# Designing a minibinder against a DUF2147 domain-containing protein

The binder covered a protruding loop and the neighbouring strands of a DUF2147 domain-containing protein from Spirosomataceae, a surface where aromatic and aliphatic side chains lay among charged ones. However plausible they seem, the structures and binding effects described here were computed and never measured.

Target sequence: MIALLLSGLSILTSFTSTAVENRIVGIWQSVDNDLRVEMYAHNGQYNGRLAWFLCADDDPPMAAQLDTENPNPALRSRPWLGMNIVEQLTYTGHDEWSGGKVYDPNSGHTFEATVRLTNPDRLIVRGFWKTPLFGRNMQFHRIAPGEKQPGELSAKK

Starting binder sequence: MTEEERVEKARELVLKLYEEAKKDEPSVELISLEVTPTKVTIKLDLGDGVMEFVNDSKEAFKQLKEELGGDYFND

Backbone model:
Amino acid sequence: MIALLLSGLSILTSFTSTAVENRIVGIWQSVDNDLRVEMYAHNGQYNGRLAWFLCADDDPPMAAQLDTENPNPALRSRPWLGMNIVEQLTYTGHDEWSGGKVYDPNSGHTFEATVRLTNPDRLIVRGFWKTPLFGRNMQFHRIAPGEKQPGELSAKK
Amino acid sequence: MTEEERVEKARELVLKLYEEAKKDEPSVELISLEVTPTKVTIKLDLGDGVMEFVNDSKEAFKQLKEELGGDYFND
């Protein structure tokens, strides 16, 4: 008797919603046009990595911005670009992913996170302390692969 | 319940949630709380600066009902 039959039963009920759960996968730009997050699947959960962000004139260039506010000294030399800012989201039904964390590299604080789709191209990330009531929404719209970043046309001029 | 009674009740319940949450992190301070029929605005100092939390009141009242129970918002 192979133990696979006994261990597989509870796992199989989790797999029935993969296509529904993957709807947040993609590249998302904030409605203020100052950052992009790439949402991706990882080990049955969903993460988001910082794919682009707007730099002020007196900030380091995007590729040189480091995670200096991180409370862990071992992480302070990592770049902002490409780091996971959203982690461990799990689909909880009704177009909502929850149980995750969102990291704010400006303050070094990590908040609890929920994410919901209001339509296929509109994503809301809520970061909160203790209760969703002590939280902030960030709104994003889906962008097409290869869509130019804000400011790319102005660099040509 | 009148709109003003709902607003005052919501303010009371937000303060209750804050006091419960503060038990785990006593250094957090409530800087301000504004409740209107359309917005719930909360400012907290989480230890290294003030953060502002702005909520639509309909969503906030729903959240308060879910976390604390009661029929105060059933109009």

Each round applied one or two swaps to the baseline, the best design up to that point. The binder had 75 residues, and all residues named with numbers above 100 belong to the target.

## Round 1

Tyrosine in place of Ile42 and tryptophan in place of Asn55 were predicted to weaken binding severely. On the binder's second strand, Ile42 had rested against the target's Phe134; on the third, Asn55 had hydrogen-bonded to Arg126 and the Leu133 backbone. The variant could not be placed reliably on the target, so crowding by the larger rings was only a possible explanation.

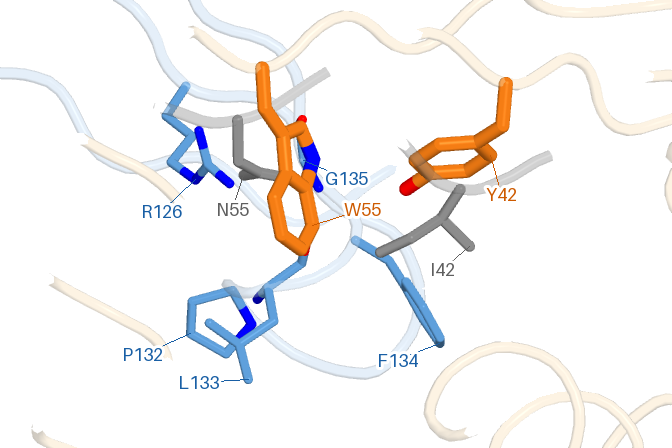
Tyrosine in place of Ile42 and tryptophan in place of Asn55 near Arg126, Leu133 and Phe134, with old side chains gray, new ones orange and target residues blue. These views use one predicted model apiece and draw its polar contacts as dashes; the text counts only contacts that most of the models share.

## Round 2

With methionine in place of Leu17 and phenylalanine in place of Val28, the design scored below the baseline. Met17, in the first helix, reached further onto the target's Thr131 and Leu133, and the loop residue Phe28 touched His109 as well as Trp129. However, Glu25 lost its hydrogen bond to Trp129 and Leu44 left Phe134, suggesting that added bulk disturbed the neighbours.

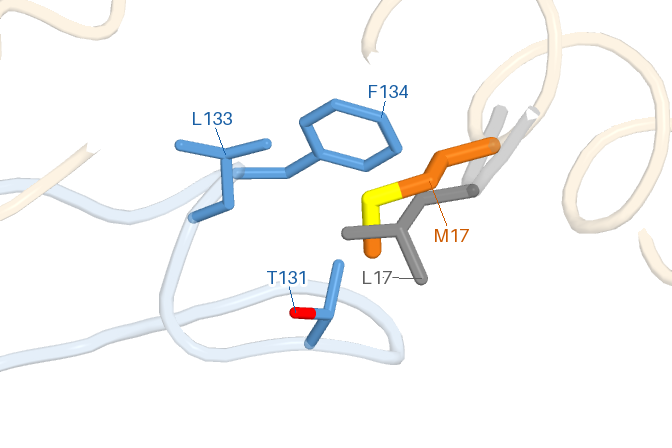
Methionine in place of Leu17, beside the target's Thr131, Leu133 and Phe134.

## Round 3

Aspartate in place of Glu59 left the score essentially unchanged. Neither acid, at this position in the second helix, made lasting contact with the target.

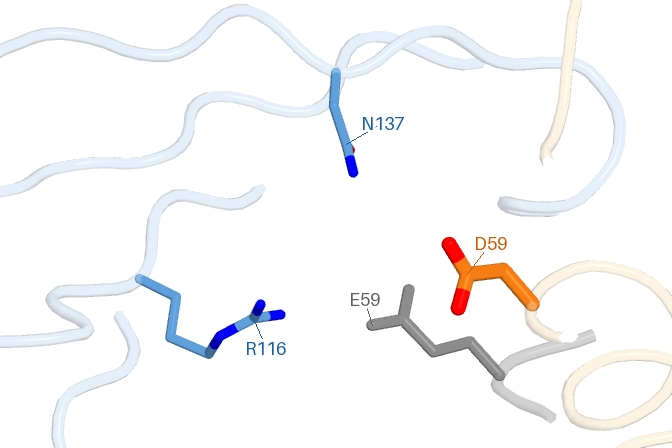
Aspartate in place of Glu59, with the target's Arg116 and Asn137.

## Round 4

Serine in place of Asp56 and phenylalanine in place of Gln63 were predicted to improve binding, and both entered the baseline. Strand position 56 stayed clear of the target. In the second helix, Gln63 had touched only Pro132, whereas Phe63 also covered Arg126 and Leu133, as suits a flat, nonpolar ring. Glu59 gained a salt bridge to Arg126 and a hydrogen bond to Asn137. The ring was the likelier contributor, although neither swap was tested alone.

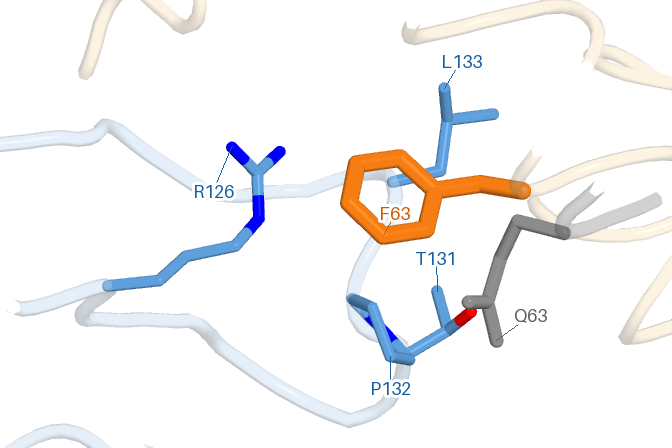
Phenylalanine in place of Gln63, with the target's Arg126, Pro132 and Leu133.

## Round 5

Glycine in place of Glu67 was inferior by the score. The glutamate had only grazed the target's Thr131 and Pro132, but its removal also cost the bridge between Glu59 and Arg126. Flexible glycine may have loosened the second helix.

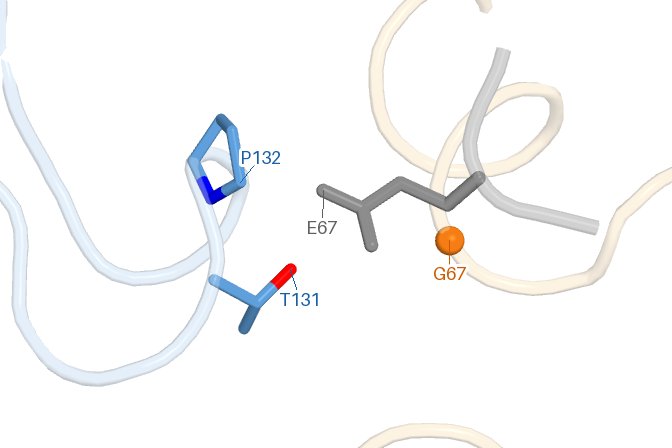
Glycine in place of Glu67, near the target's Thr131 and Pro132.

## Round 6

Histidine in place of both Phe53 and Phe63 scored far below the baseline. On the third strand, His53 gained a hydrogen bond to the target's Gly135 backbone but let go of Phe134. His63 no longer reached Arg126, and Glu59 lost its links to Arg126 and Asn137. Smaller, more polar rings apparently covered this surface less well.

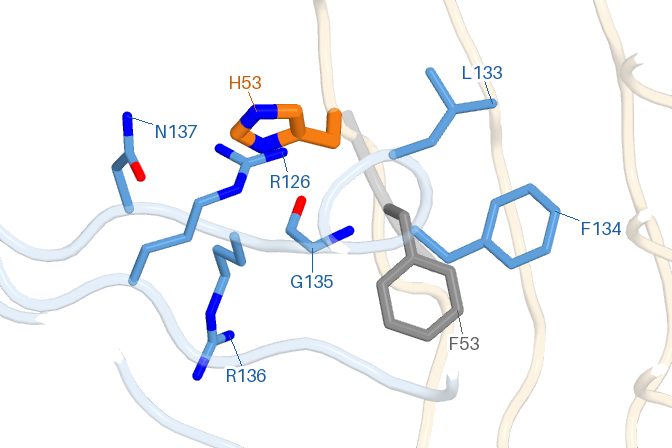
Histidine in place of Phe53, with the target's Phe134, Gly135 and Arg136.

## Round 7

Tyrosine in place of Glu52 was predicted to impair binding. Both residues merely brushed the target's Arg136 from the third strand, so the contacts did not explain the result.

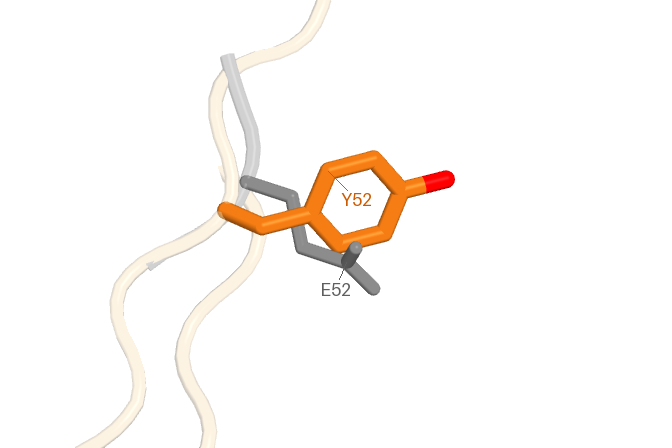
Tyrosine in place of Glu52, with no target residue close enough to be drawn.

## Round 8

Leucine in place of Tyr18, together with phenylalanine in place of Ile42, scored below the baseline. Leu18, in the first helix, met the target's Trp129 and Phe134, where tyrosine had made only marginal contact. Phe42 kept Phe134 but gave up Leu133, and Leu44 lost Phe134. The reshuffled nonpolar contacts may have fitted less well overall.

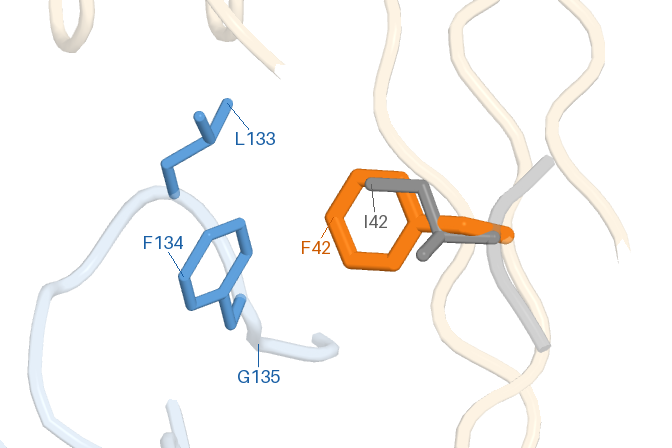
Phenylalanine in place of Ile42, near the target's Leu133, Phe134 and Gly135.

## Round 9

Isoleucine in place of Leu17 and phenylalanine in place of Ile42 made no appreciable difference to the score, and neither was kept. Ile17 added the target's Phe134 to its Leu133 contact, while Phe42 again lost Leu133. Tyr18 gained Trp129 and Phe134 as Leu44 and Phe53 left Phe134, so gains and losses perhaps cancelled.

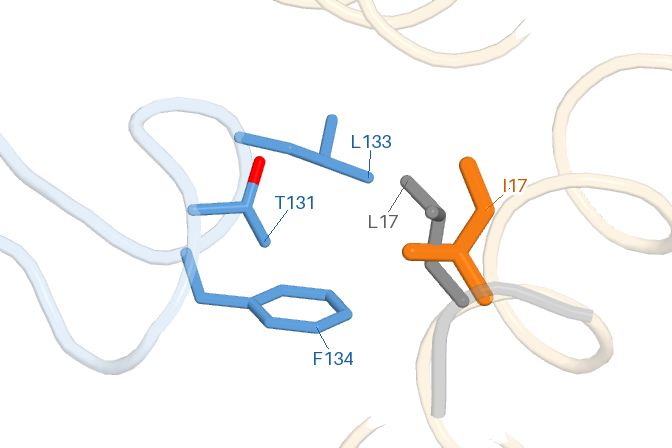
Isoleucine in place of Leu17, beside the target's Thr131, Leu133 and Phe134.

## Round 10

Glutamate in place of Met51 was superior by the score and was carried forward. From the third strand, methionine had touched only the target's Phe111. Glutamate preserved that contact, lay against His109, hydrogen-bonded to Ser107 and His109, and formed a salt bridge with Arg136. These polar partners seemingly outweighed the like charge of nearby Asp104.

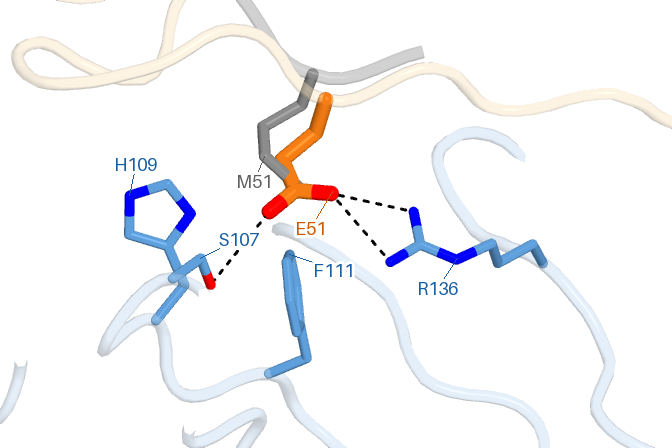
Glutamate in place of Met51, among the target's Ser107, His109, Phe111 and Arg136.

## Round 11

Tyrosine in place of Leu17 and aspartate in place of Glu25 were predicted to weaken binding. Tyr17 added contact with the target's Thr131. In the loop after the first helix, Glu25 had hydrogen-bonded to Trp129 and paired with Lys130, but the shorter aspartate hardly reached either. That loss was a plausible cause, though Glu51 also lost its bridge to Arg136.

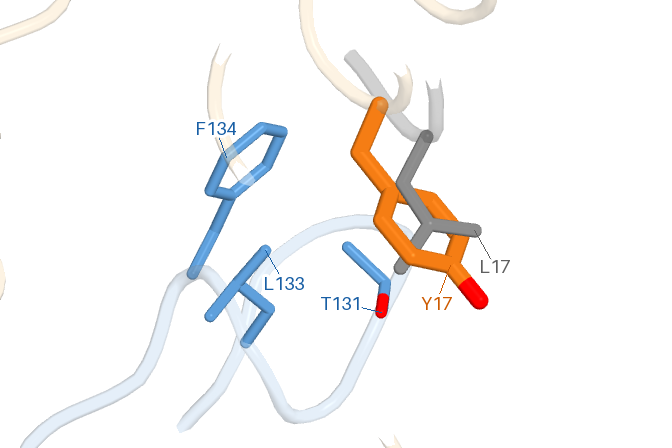
Tyrosine in place of Leu17, beside the target's Thr131, Leu133 and Phe134.

## Round 12

The design with methionine in place of Leu17 and leucine in place of Phe53 was inferior by the score. Met17 traded the target's Phe134 for Thr131. Leu53 held Phe134 and Gly135 but fell short of Phe111, and Glu51 lost its bond to Ser107. The aromatic ring may have been needed to span that gap.

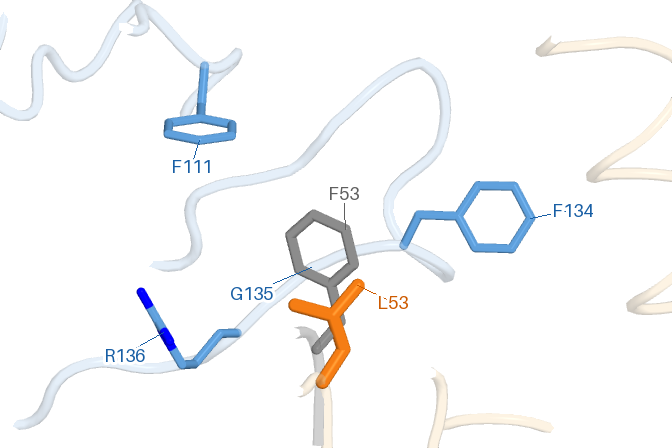
Leucine in place of Phe53, with the target's Phe111, Phe134 and Gly135.

## Round 13

Lysine in place of Leu46 and arginine in place of Glu67 scored below the baseline. The loop residue Leu46 had nestled against the target's His109, Phe111 and Trp129; lysine retained only Trp129. Arg67 lost the hydrogen bond that glutamate had by then formed with Thr131. Both positive charges may have suited this arginine- and lysine-bearing surface poorly.

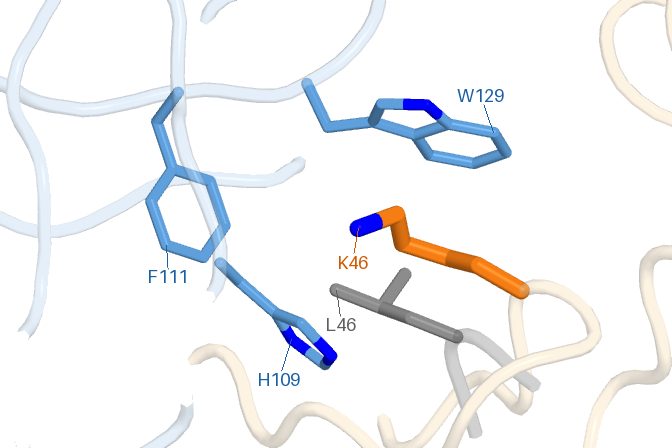
Lysine in place of Leu46, facing the target's His109, Phe111 and Trp129.

## Round 14

Methionine in place of Leu46 scored about level with the baseline and was not adopted. It kept the target's His109 and Trp129 but lost Phe111, while Glu25 lost its bridge to Lys130. Another nonpolar side chain seemed an adequate substitute.

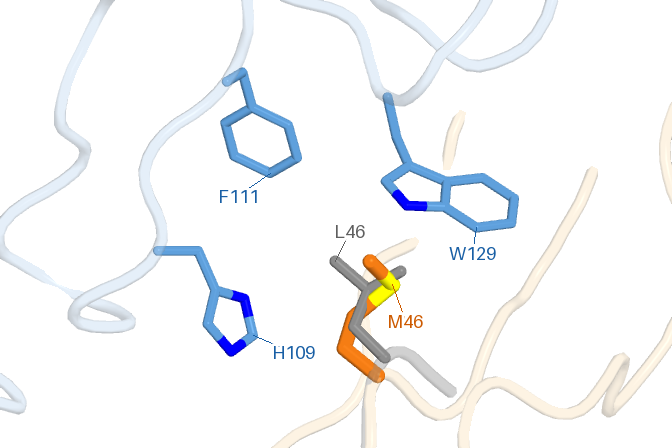
Methionine in place of Leu46, facing the target's His109, Phe111 and Trp129.

## Round 15

Phenylalanine in place of Leu17 and glutamate in place of Asp48 were predicted to impair binding. Phe17 kept the target's Leu133 but lost Phe134. Asp48 had hydrogen-bonded to His109 from its loop, and the longer glutamate scarcely touched it. Either change could have spoiled the fit.

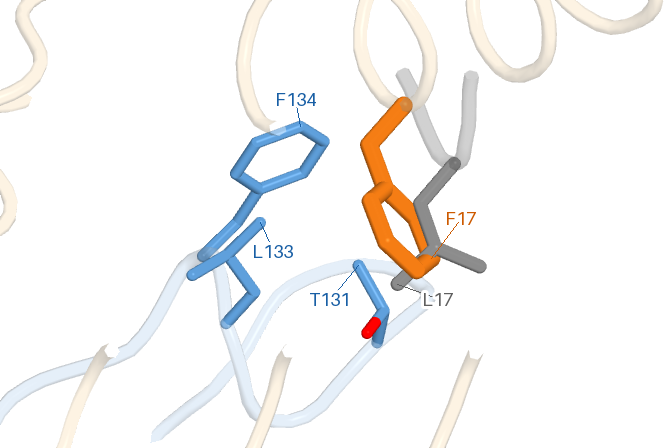
Phenylalanine in place of Leu17, beside the target's Thr131, Leu133 and Phe134.

## Round 16

Histidine in place of Leu46 was markedly inferior by the score. Like lysine, it held only the target's Trp129, losing His109 and Phe111, and Glu25 lost its hydrogen bond to Trp129. As this swap stood alone, it gave clearer evidence that the aromatic cluster preferred a nonpolar partner.

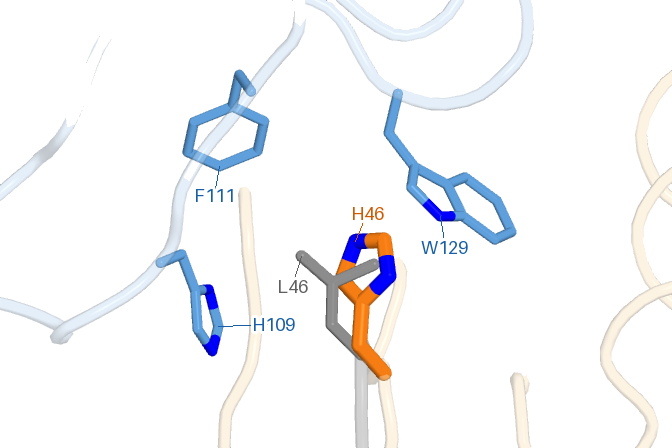
Histidine in place of Leu46, facing the target's His109, Phe111 and Trp129.

## Round 17

Valine in place of Ala21 and isoleucine in place of Leu46 were predicted to strengthen binding, and both joined the baseline. Val21, in the first helix, met the same target residues as alanine (Trp129, Lys130 and Phe134), perhaps filling the space better. Ile46 kept His109 and Trp129 without Phe111. Leu44 regained Phe134 and Glu59 formed a bridge to Arg116, although Asp24 lost its bridge to Lys130. The two swaps' contributions could not be separated.

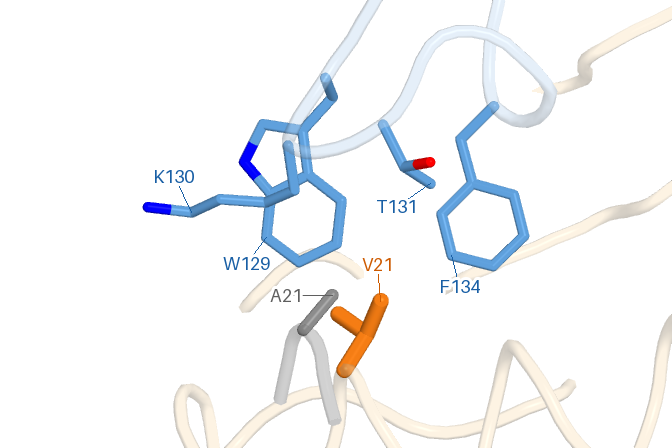
Valine in place of Ala21, with the target's Trp129, Lys130 and Phe134.

## Round 18

Methionine in place of Ile46 and serine in place of Glu51 scored below the baseline. Met46 added contact with the target's Phe111, but little Ser51 lost the hydrogen bond to His109 and only skimmed His109 and Phe111. Methionine's earlier neutrality against leucine pointed tentatively to the serine as the cause.

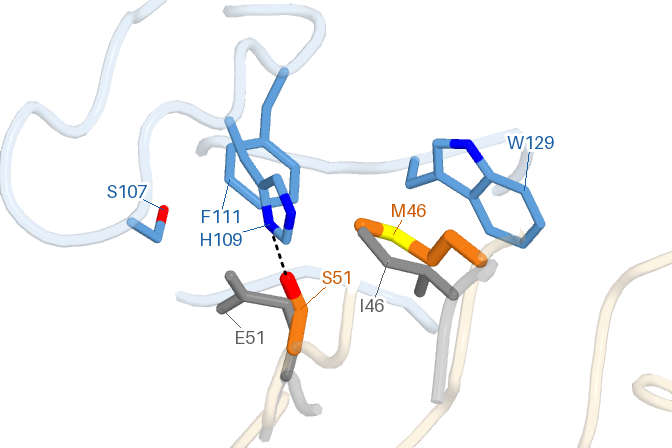
Serine in place of Glu51 and methionine in place of Ile46, near the target's His109, Phe111 and Trp129.

## What the predictions favor

The best design came from round 17. It carried Val21, Ile46, Glu51, Ser56 and Phe63, scored far above the starting binder, and had a confidently modelled interface.

Final binder sequence: MTEEERVEKARELVLKLYEEVKKDEPSVELISLEVTPTKVTIKLDIGDGVEEFVNSSKEAFKFLKEELGGDYFND

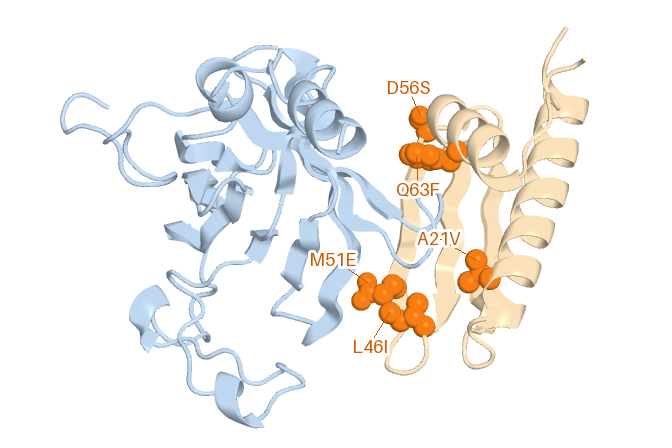
The final complex, with the target pale blue, the binder pale orange and side chains that differ from the start as orange spheres.

The predictions favored nonpolar cover for the target's Trp129, Leu133 and Phe134, supplied by aliphatic side chains at binder positions 14, 17, 21, 28, 42, 44, 46 and 64. Phenylalanine suited position 53, spanning Phe111 and Phe134, and position 63, over Arg126 and Pro132.

Around that core, they favored polar side chains with suitable reach: Glu25 for the target's Lys130, Asp48 and Glu51 for His109, Asn55 for Arg126 and the nearby backbone, Glu59 for Arg116 and Arg126, and Glu67 for Thr131.

Single swaps argued against histidine at binder position 46, tyrosine at 52 and glycine at 67. Paired swaps, less conclusively, argued against replacing Phe53 or Phe63, changing the length of the acids at 25, 48 and 51, adding positive charge at 46 and 67, or introducing large rings at 17, 28 and 55.